A leucine in one of the target's helices, flanked by two glutamates, lay at the centre of the site and offered a hydrophobic foothold amid charged neighbours. The target was a Streptomyces protein of the polyketide cyclase / dehydrase and lipid transport family, or possibly one domain of it.

Target sequence: MDSLASPAGDRSPGDAHTYRMPLARLSLTPEASHGPLDGAWWPRCDALELELPALVGSLDPGRGTVTRVTVGAVAWPDAPLTVSAPDHVIEVVLSDATAEEHAISLDCGTVGRWELLVVPPDEPAGTAERLLAAAADPWNPLSAQRTLARVEAGLGRESTEVRRGP

Starting minibinder, 82 residues: SNLGNKLFFEHALSVIREVLGKDSDLFKEVEGLYNSVDFETISPEALDEAKDKLYKALFRFKVEHPEQREAYDVIALRIMGQ

This is the structural model for those sequences.
């Protein structure tokens, strides 16, 4: 019984079968992150009620059960006040802060929390994969918004260097 | 076996039928998707793609039918919370 809530049970990324939704597009730092982000998540749309269950199901329950999430109001304009996940309900808090625009904070009561960069759903796949990688770097010192800005600036510079100087 | 996944798609169809009816575009789309999947032989990757398509159908309904928001909320709650 004790191992049923662990990776030996149904808690792997393949838990889409138990959560009945497609796998979350997610990258996570190794356990020893030295920066503010634990990783990045690339949702498919801005309907949090459809997206959040798979995300929560993909996270290691060792940091506790997610009971509350904070998301940017602009990125999630039609978010509900609560989202149903298997076995529990998650409270949704909207933030107007510009710094929170591209982040999701997942609170696990007093046990722990997750802080993830939210990759915009319509991001081109190449840029999205770079964001997923950058946010999962355990030595990335940057917030979600600054990580996004740095990757976007690097893409602009890469395009300029290949074809023409600015 | 993919029996749990098959039952999930059947549950989704049952919810949509109950709320919107068998003649709704959403029901027909999800029914077509369900019929296209061989749950006995489907690979995990193809099953994930089928779930993605179900997901996209629900999202499209939300966006295209704002006048039916209460119906969407019931459908989403029953499919995702069950």
């Amino acid at each position: 019984m004790d191992s049923l809530a662990s990776p030996a049970g149904d808690r792997s990324p393949g838990d889409a079968h138990t959560y009945r939704m497609p796998l979350a597009r997610l990258s996570l730092t190794p356990e020893a992150s030295h920066g503010p982000l634990d990783g990045a998540w690339w949702p498919r749309c801005d309907a949090l009620e459809l997206e959040l269950p798979a995300l929560v199901g993909s996270l290691d329950p060792g940091r506790g059960t997610v009971t509350r999430v904070t998301v940017g109001a602009v990125a999630w304009p039609d978010a509900p006040l609560t989202v149903s996940a298997p076995d529990h309900v998650i409270e949704v808090v909207l933030s107007d802060a510009t710094a929170e625009e591209h982040a999701i904070s997942l609170d696990c009561g007093t046990v722990g929390r997750w802080e993830l960069l939210v990759v915009p759903p319509d991001e081109p796949a190449g840029t999205a994969e770079r964001l997923l990688a950058a946010a999962a770097d355990p030595w990335n010192p940057l917030s979600a918004q600054r990580t996004l800005a740095r990757v976007e600036a690097g893409l602009g510079r890469e395009s300029t260097e290949v074809r023409r100087g600015p | 076996s993919n029996l749990g996944n098959k039952l999930f798609f059947e549950h989704a169809l049952s919810v949509i039928r109950e709320v919107l009816g068998k003649d709704s575009d959403l029901f027909k789309e999800v029914e077509g998707l369900y019929n296209s999947v061989d749950f006995e032989t489907i690979s995990p990757e193809a099953l994930d793609e089928a779930k993605d398509k179900l997901y996209k159908a629900l999202f499209r309904f939300k966006v295209e039918h704002p006048e039916q928001r209460e119906a969407y909320d019931v459908i989403a709650l029953r499919i995702m919370g069950q």

All structures and effects on binding came from computational prediction, and none was measured.

At the start, binder residues Y55, L58 and F59 of helix 3 and M80 of helix 4 surrounded that leucine, L50. Salt bridges joined binder D52 to target R44, and binder K62 to target E49 and D78, while helix 1 touched target H17 and R20. Each mutant carried swaps in the binder and was compared with the working design, the best found up to then.

## Mutant 1: N5H

The helix 1 swap N5H came out behind in the prediction. Asparagine had rested against target H17, whereas histidine lay against Y19, and binder F59 picked up target D46. These small changes did not explain the setback.

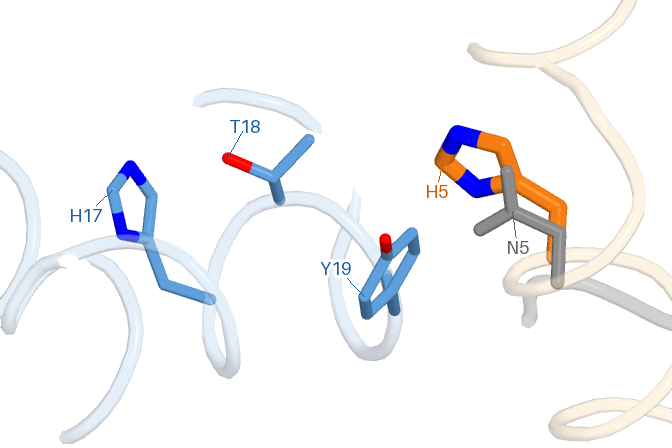
N5H is shown with target H17, T18 and Y19, the old side chain in gray, the new in orange and the target's residues in blue. Here and below, any dashes link polar atoms that lie close in one sampled model; only those that persist from model to model count as bonds in the text.

## Mutant 2: Y55D

Y55D, in helix 3, was predicted to be severely damaging. The tyrosine had spanned target M21, P22, R44, L50 and E51, hydrogen-bonding to the side chain and backbone of E51. The mutant could not be placed reliably. Aspartate probably gave up that broad packing while bringing a negative charge near the glutamate.

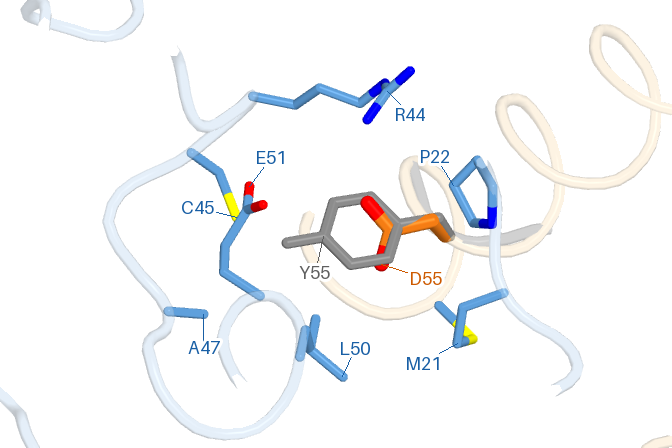
Y55D is laid onto the earlier pose, among target M21, P22, R44, L50 and E51.

## Mutant 3: I75L/M80F

With I75L/M80F in helix 4, the mutant came out far ahead in the prediction and became the working design. Position 75 made no lasting target contact in either form. Methionine 80 had touched target M21 and L50, and phenylalanine kept L50. The binder shifted, its F8 moving from target R20 to L23 and its D48 leaving P22 and L23 for a salt bridge with R25. A rigid ring plausibly suited the leucine, but neither swap was tested alone.

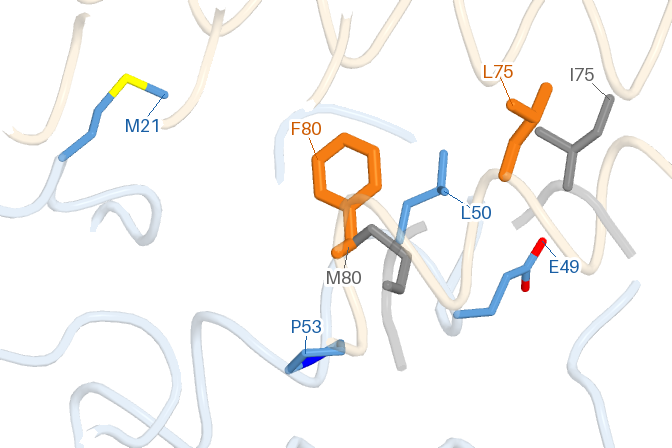
M80F and I75L appear with target M21, E49, L50 and P53.

## Mutant 4: G4W/F59Y

G4W/F59Y was a much poorer predicted binder. Glycine had only grazed target R20 and M21, while tryptophan leaned on Y19. Tyrosine 59 retained target C45, D46 and A47, adding L50 and a hydrogen bond to D46. The binder shifted and its D48 lost the bridge to target R25. The added bulk may have disturbed the fit, though either swap could have been responsible.

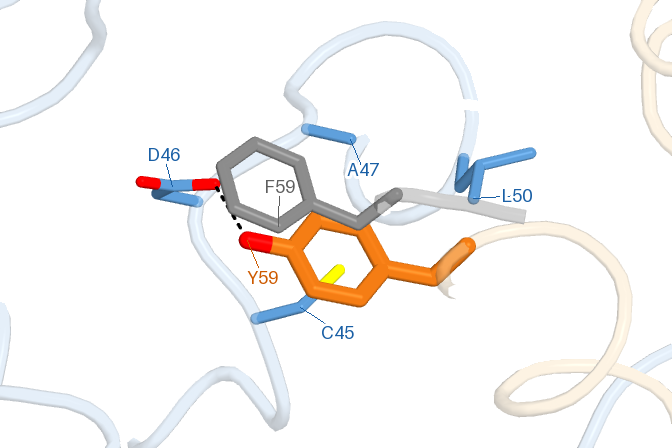
F59Y is shown against target C45, D46, A47 and L50.

## Mutant 5: D52W

The prediction put D52W far behind. This helix 3 aspartate had formed salt bridges with target R25 and R44. Tryptophan instead covered P22, R44, C45, L50 and E51, with the binder in a different pose. The new packing apparently could not replace the charge pairing.

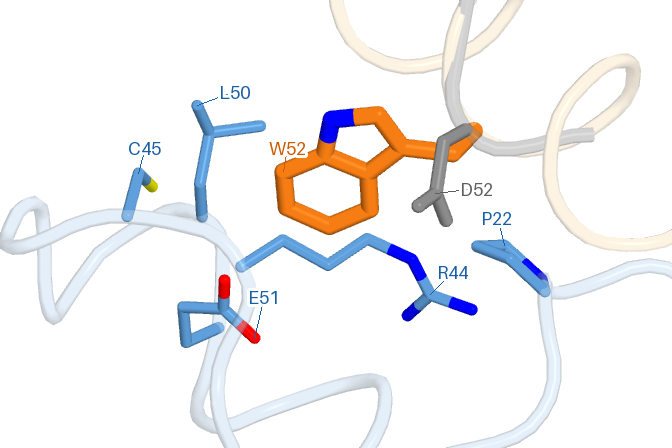
D52W is shown with target P22, R44, C45, L50 and E51, the old binder laid onto the new pose.

## Mutant 6: K51D

Reversing a helix 3 charge with K51D was predicted to be advantageous, and the swap was carried forward. Lysine had touched target L23 and hydrogen-bonded to the backbone of P22; aspartate sat against P22 and R44. As the pose shifted, binder G4 formed a backbone hydrogen bond with target R20, and binder L7 met target Y19. Removing a positive charge near R44 probably helped.

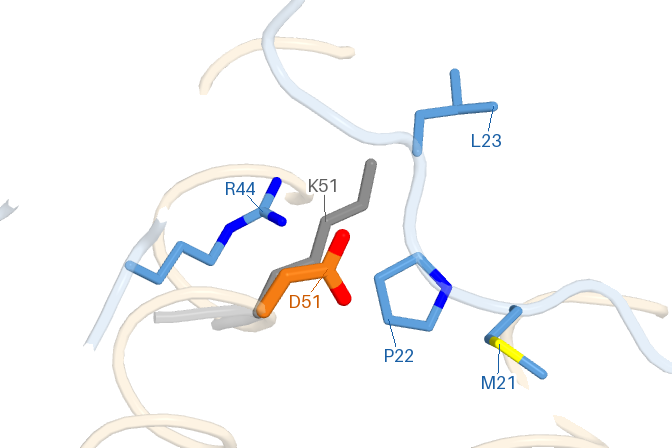
K51D appears with target M21, P22, L23 and R44.

## Mutant 7: S1E/A76L

S1E/A76L fell far behind in the prediction. Position 1 lost its faint contact with target R20, and leucine 76 pressed on target E49 and L50, which alanine had only brushed. The binder shifted, and its G4 and L7 lost their hold on target R20 and Y19. The leucine may have acted as a wedge, but its effect was not isolated.

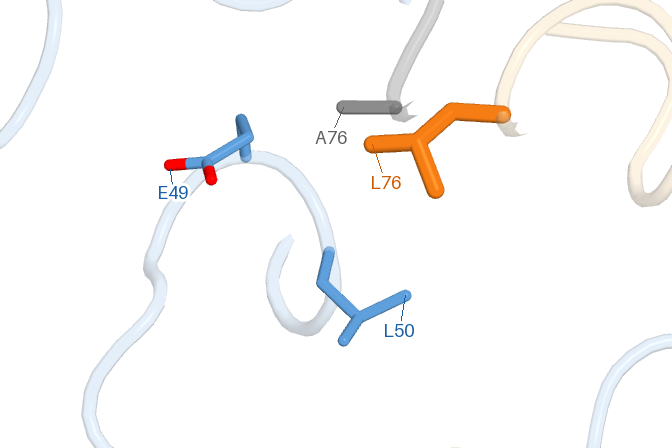
A76L is shown beside target E49 and L50.

## Mutant 8: Q82L

At the C-terminus, Q82L gave a far poorer predicted binder. Glutamine had made only glancing contact with target P86, yet the mutant had no dependable pose. The contacts did not account for so large an effect.

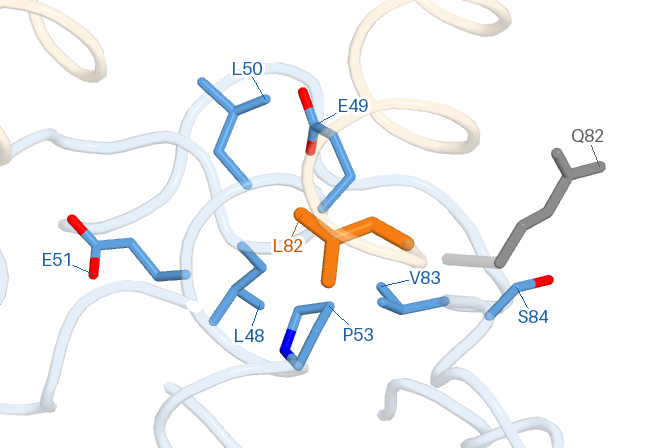
Q82L is laid onto the earlier pose, with target E49, L50, P53, V83 and S84.

## Mutant 9: L3E/R69Q

L3E/R69Q was predicted to be tolerated, and the working design stayed as it was. Neither residue at position 3 engaged the target steadily, and glutamine 69 gave up a marginal contact with target D78. Binder K62 also lost its hydrogen bond to the D78 backbone, suggesting that this edge mattered little.

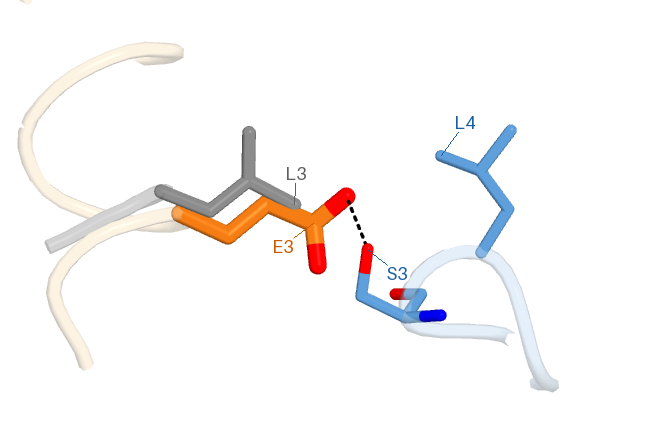
L3E is drawn with target S3 and L4.

## Mutant 10: D51Y

D51Y came out about level in the prediction and was not adopted. Tyrosine lay against target P22 and R44, as aspartate had. Since a neutral ring served as well as an acid, the earlier gain here probably owed more to losing lysine than to adding negative charge.

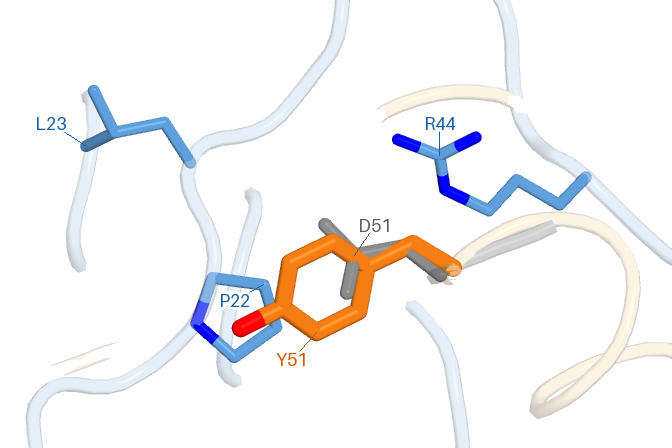
D51Y is shown with target P22, L23 and R44.

## Mutant 11: F80Y

Adding a hydroxyl through F80Y made a poorer predicted binder. Phenylalanine had rested on target L50 and P53; tyrosine kept L50 but exchanged P53 for M21 and P22. The polar tip may have been ill suited to these nonpolar surroundings.

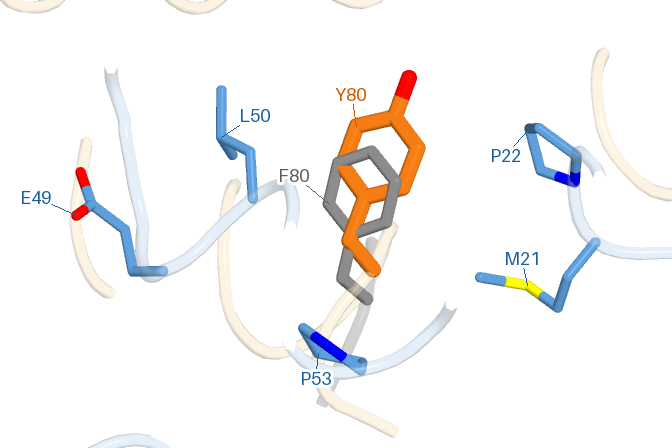
F80Y appears among target M21, P22, L50 and P53.

## Mutant 12: F80W/Q82I

F80W/Q82I was predicted to be highly damaging. No reliable pose remained to compare with the phenylalanine's seat on target L50 and P53. Tryptophan may have been too large, but a hydrophobic swap at binder position 82 had already had a similar result alone.

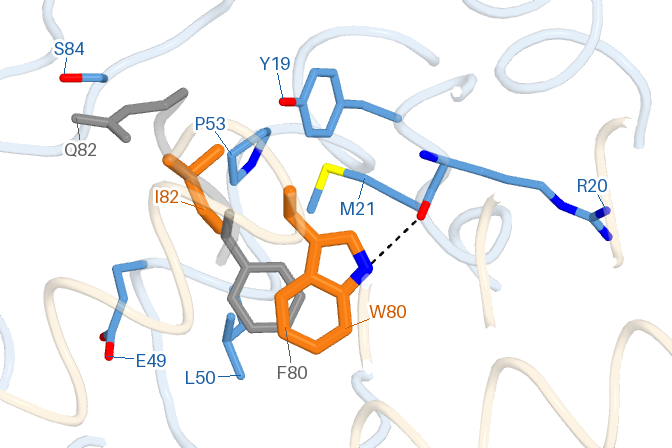
F80W and Q82I are shown with target M21, L50, P53 and S84.

## Mutant 13: H11W/D51Y

Predicted binding was essentially unchanged by H11W/D51Y, and neither swap was kept. Tryptophan 11 lost the histidine's contact with target Y19, while tyrosine 51 again met target P22 and R44. As D51Y alone had been neutral, the histidine's contact seemed dispensable.

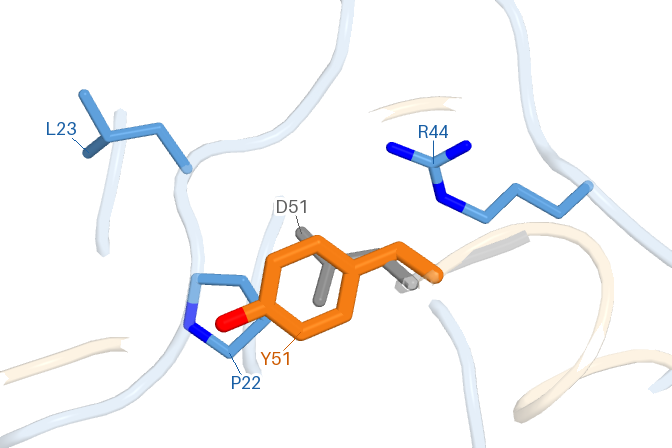
D51Y is drawn beside target P22, L23 and R44.

## Mutant 14: G4Q/F80Y

The G4Q/F80Y mutant came out far behind in the prediction. Glutamine preserved the backbone hydrogen bond to target R20 and added packing against Y19 and R20. Tyrosine 80 again left target P53, and binder D48 lost its bridge to target R25. The loss exceeded that of F80Y alone, suggesting that a side chain at position 4 carried its own cost.

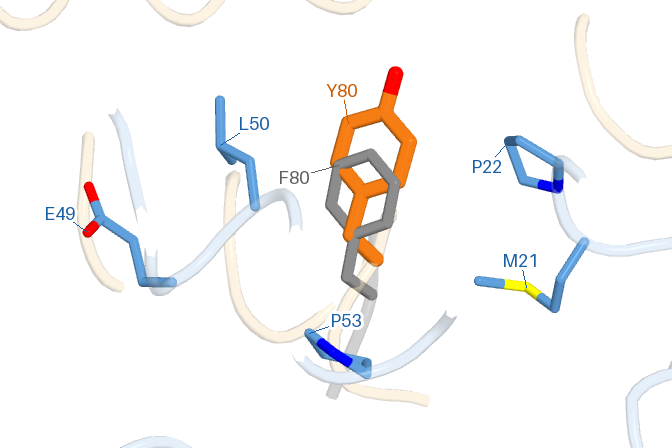
F80Y is shown with target M21, P22, E49, L50 and P53.

## Mutant 15: Y72R

In helix 4, Y72R was predicted to be tolerated but did not displace the working design. Tyrosine had lain against target E49 and L50 and hydrogen-bonded to E49. Arginine instead formed a salt bridge with target D78, which perhaps offset those losses.

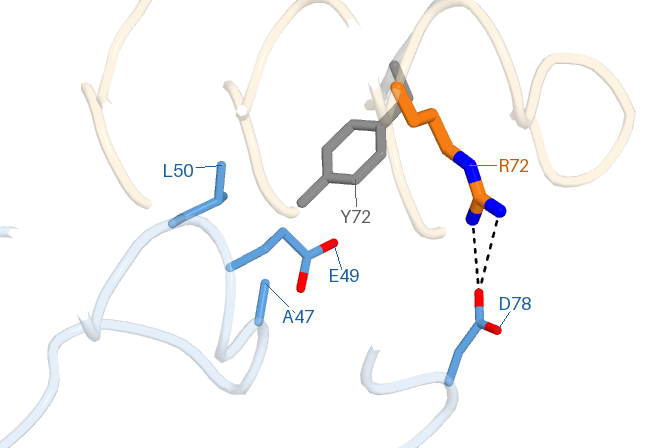
Y72R appears with target A47, E49, L50 and D78.

## Mutant 16: N5H

Repeated on the current working design, N5H finished about even in the prediction and was not retained. Asparagine now only skimmed target R20, and histidine reached P22. The contrast with the first mutant probably reflected the intervening shifts in pose, which had given position 5 different neighbours.

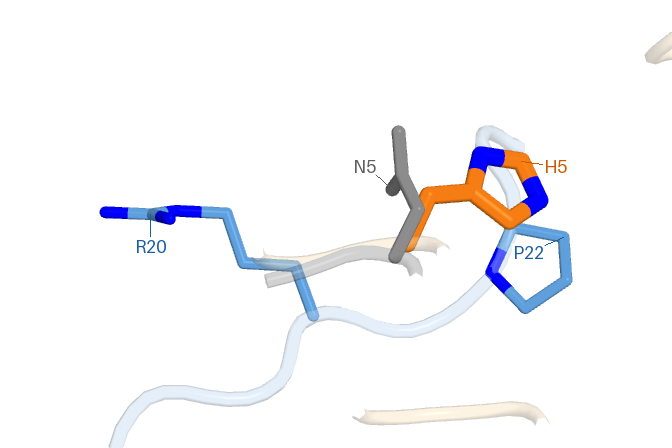
N5H is shown near target R20 and P22.

## The resulting design

The best design carried K51D/I75L/M80F and was a far better predicted binder than the start, with a confidently modelled interface.

Final sequence: SNLGNKLFFEHALSVIREVLGKDSDLFKEVEGLYNSVDFETISPEALDEADDKLYKALFRFKVEHPEQREAYDVLALRIFGQ

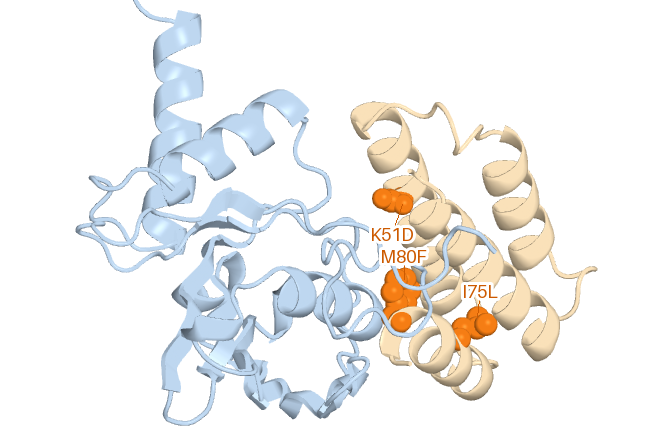
The final complex is shown with the target in pale blue, the binder in pale orange and the changed side chains as orange spheres.

The predictions favored an aromatic core on and beside target L50: binder Y55 reaching from target P22 to E51, binder F59 over target C45 to A47, and binder F80, without a hydroxyl, on target L50 and P53. Near target R25 and R44, they favored designs that kept the binder's acidic D48 and D52, with aspartate or tyrosine in place of lysine at position 51. Helix 1 fared best with glycine at position 4, its backbone bonded to target R20, while positions 3, 11, 69 and 72 accepted the swaps tried.

The changes to avoid, by the same predictions, were aspartate at binder position 55, tryptophan at 52, tyrosine at 80 and a branched hydrophobic residue at 82. Bulk at positions 4 and 76 also looked unfavorable despite adding contacts, though it was tested only in paired swaps.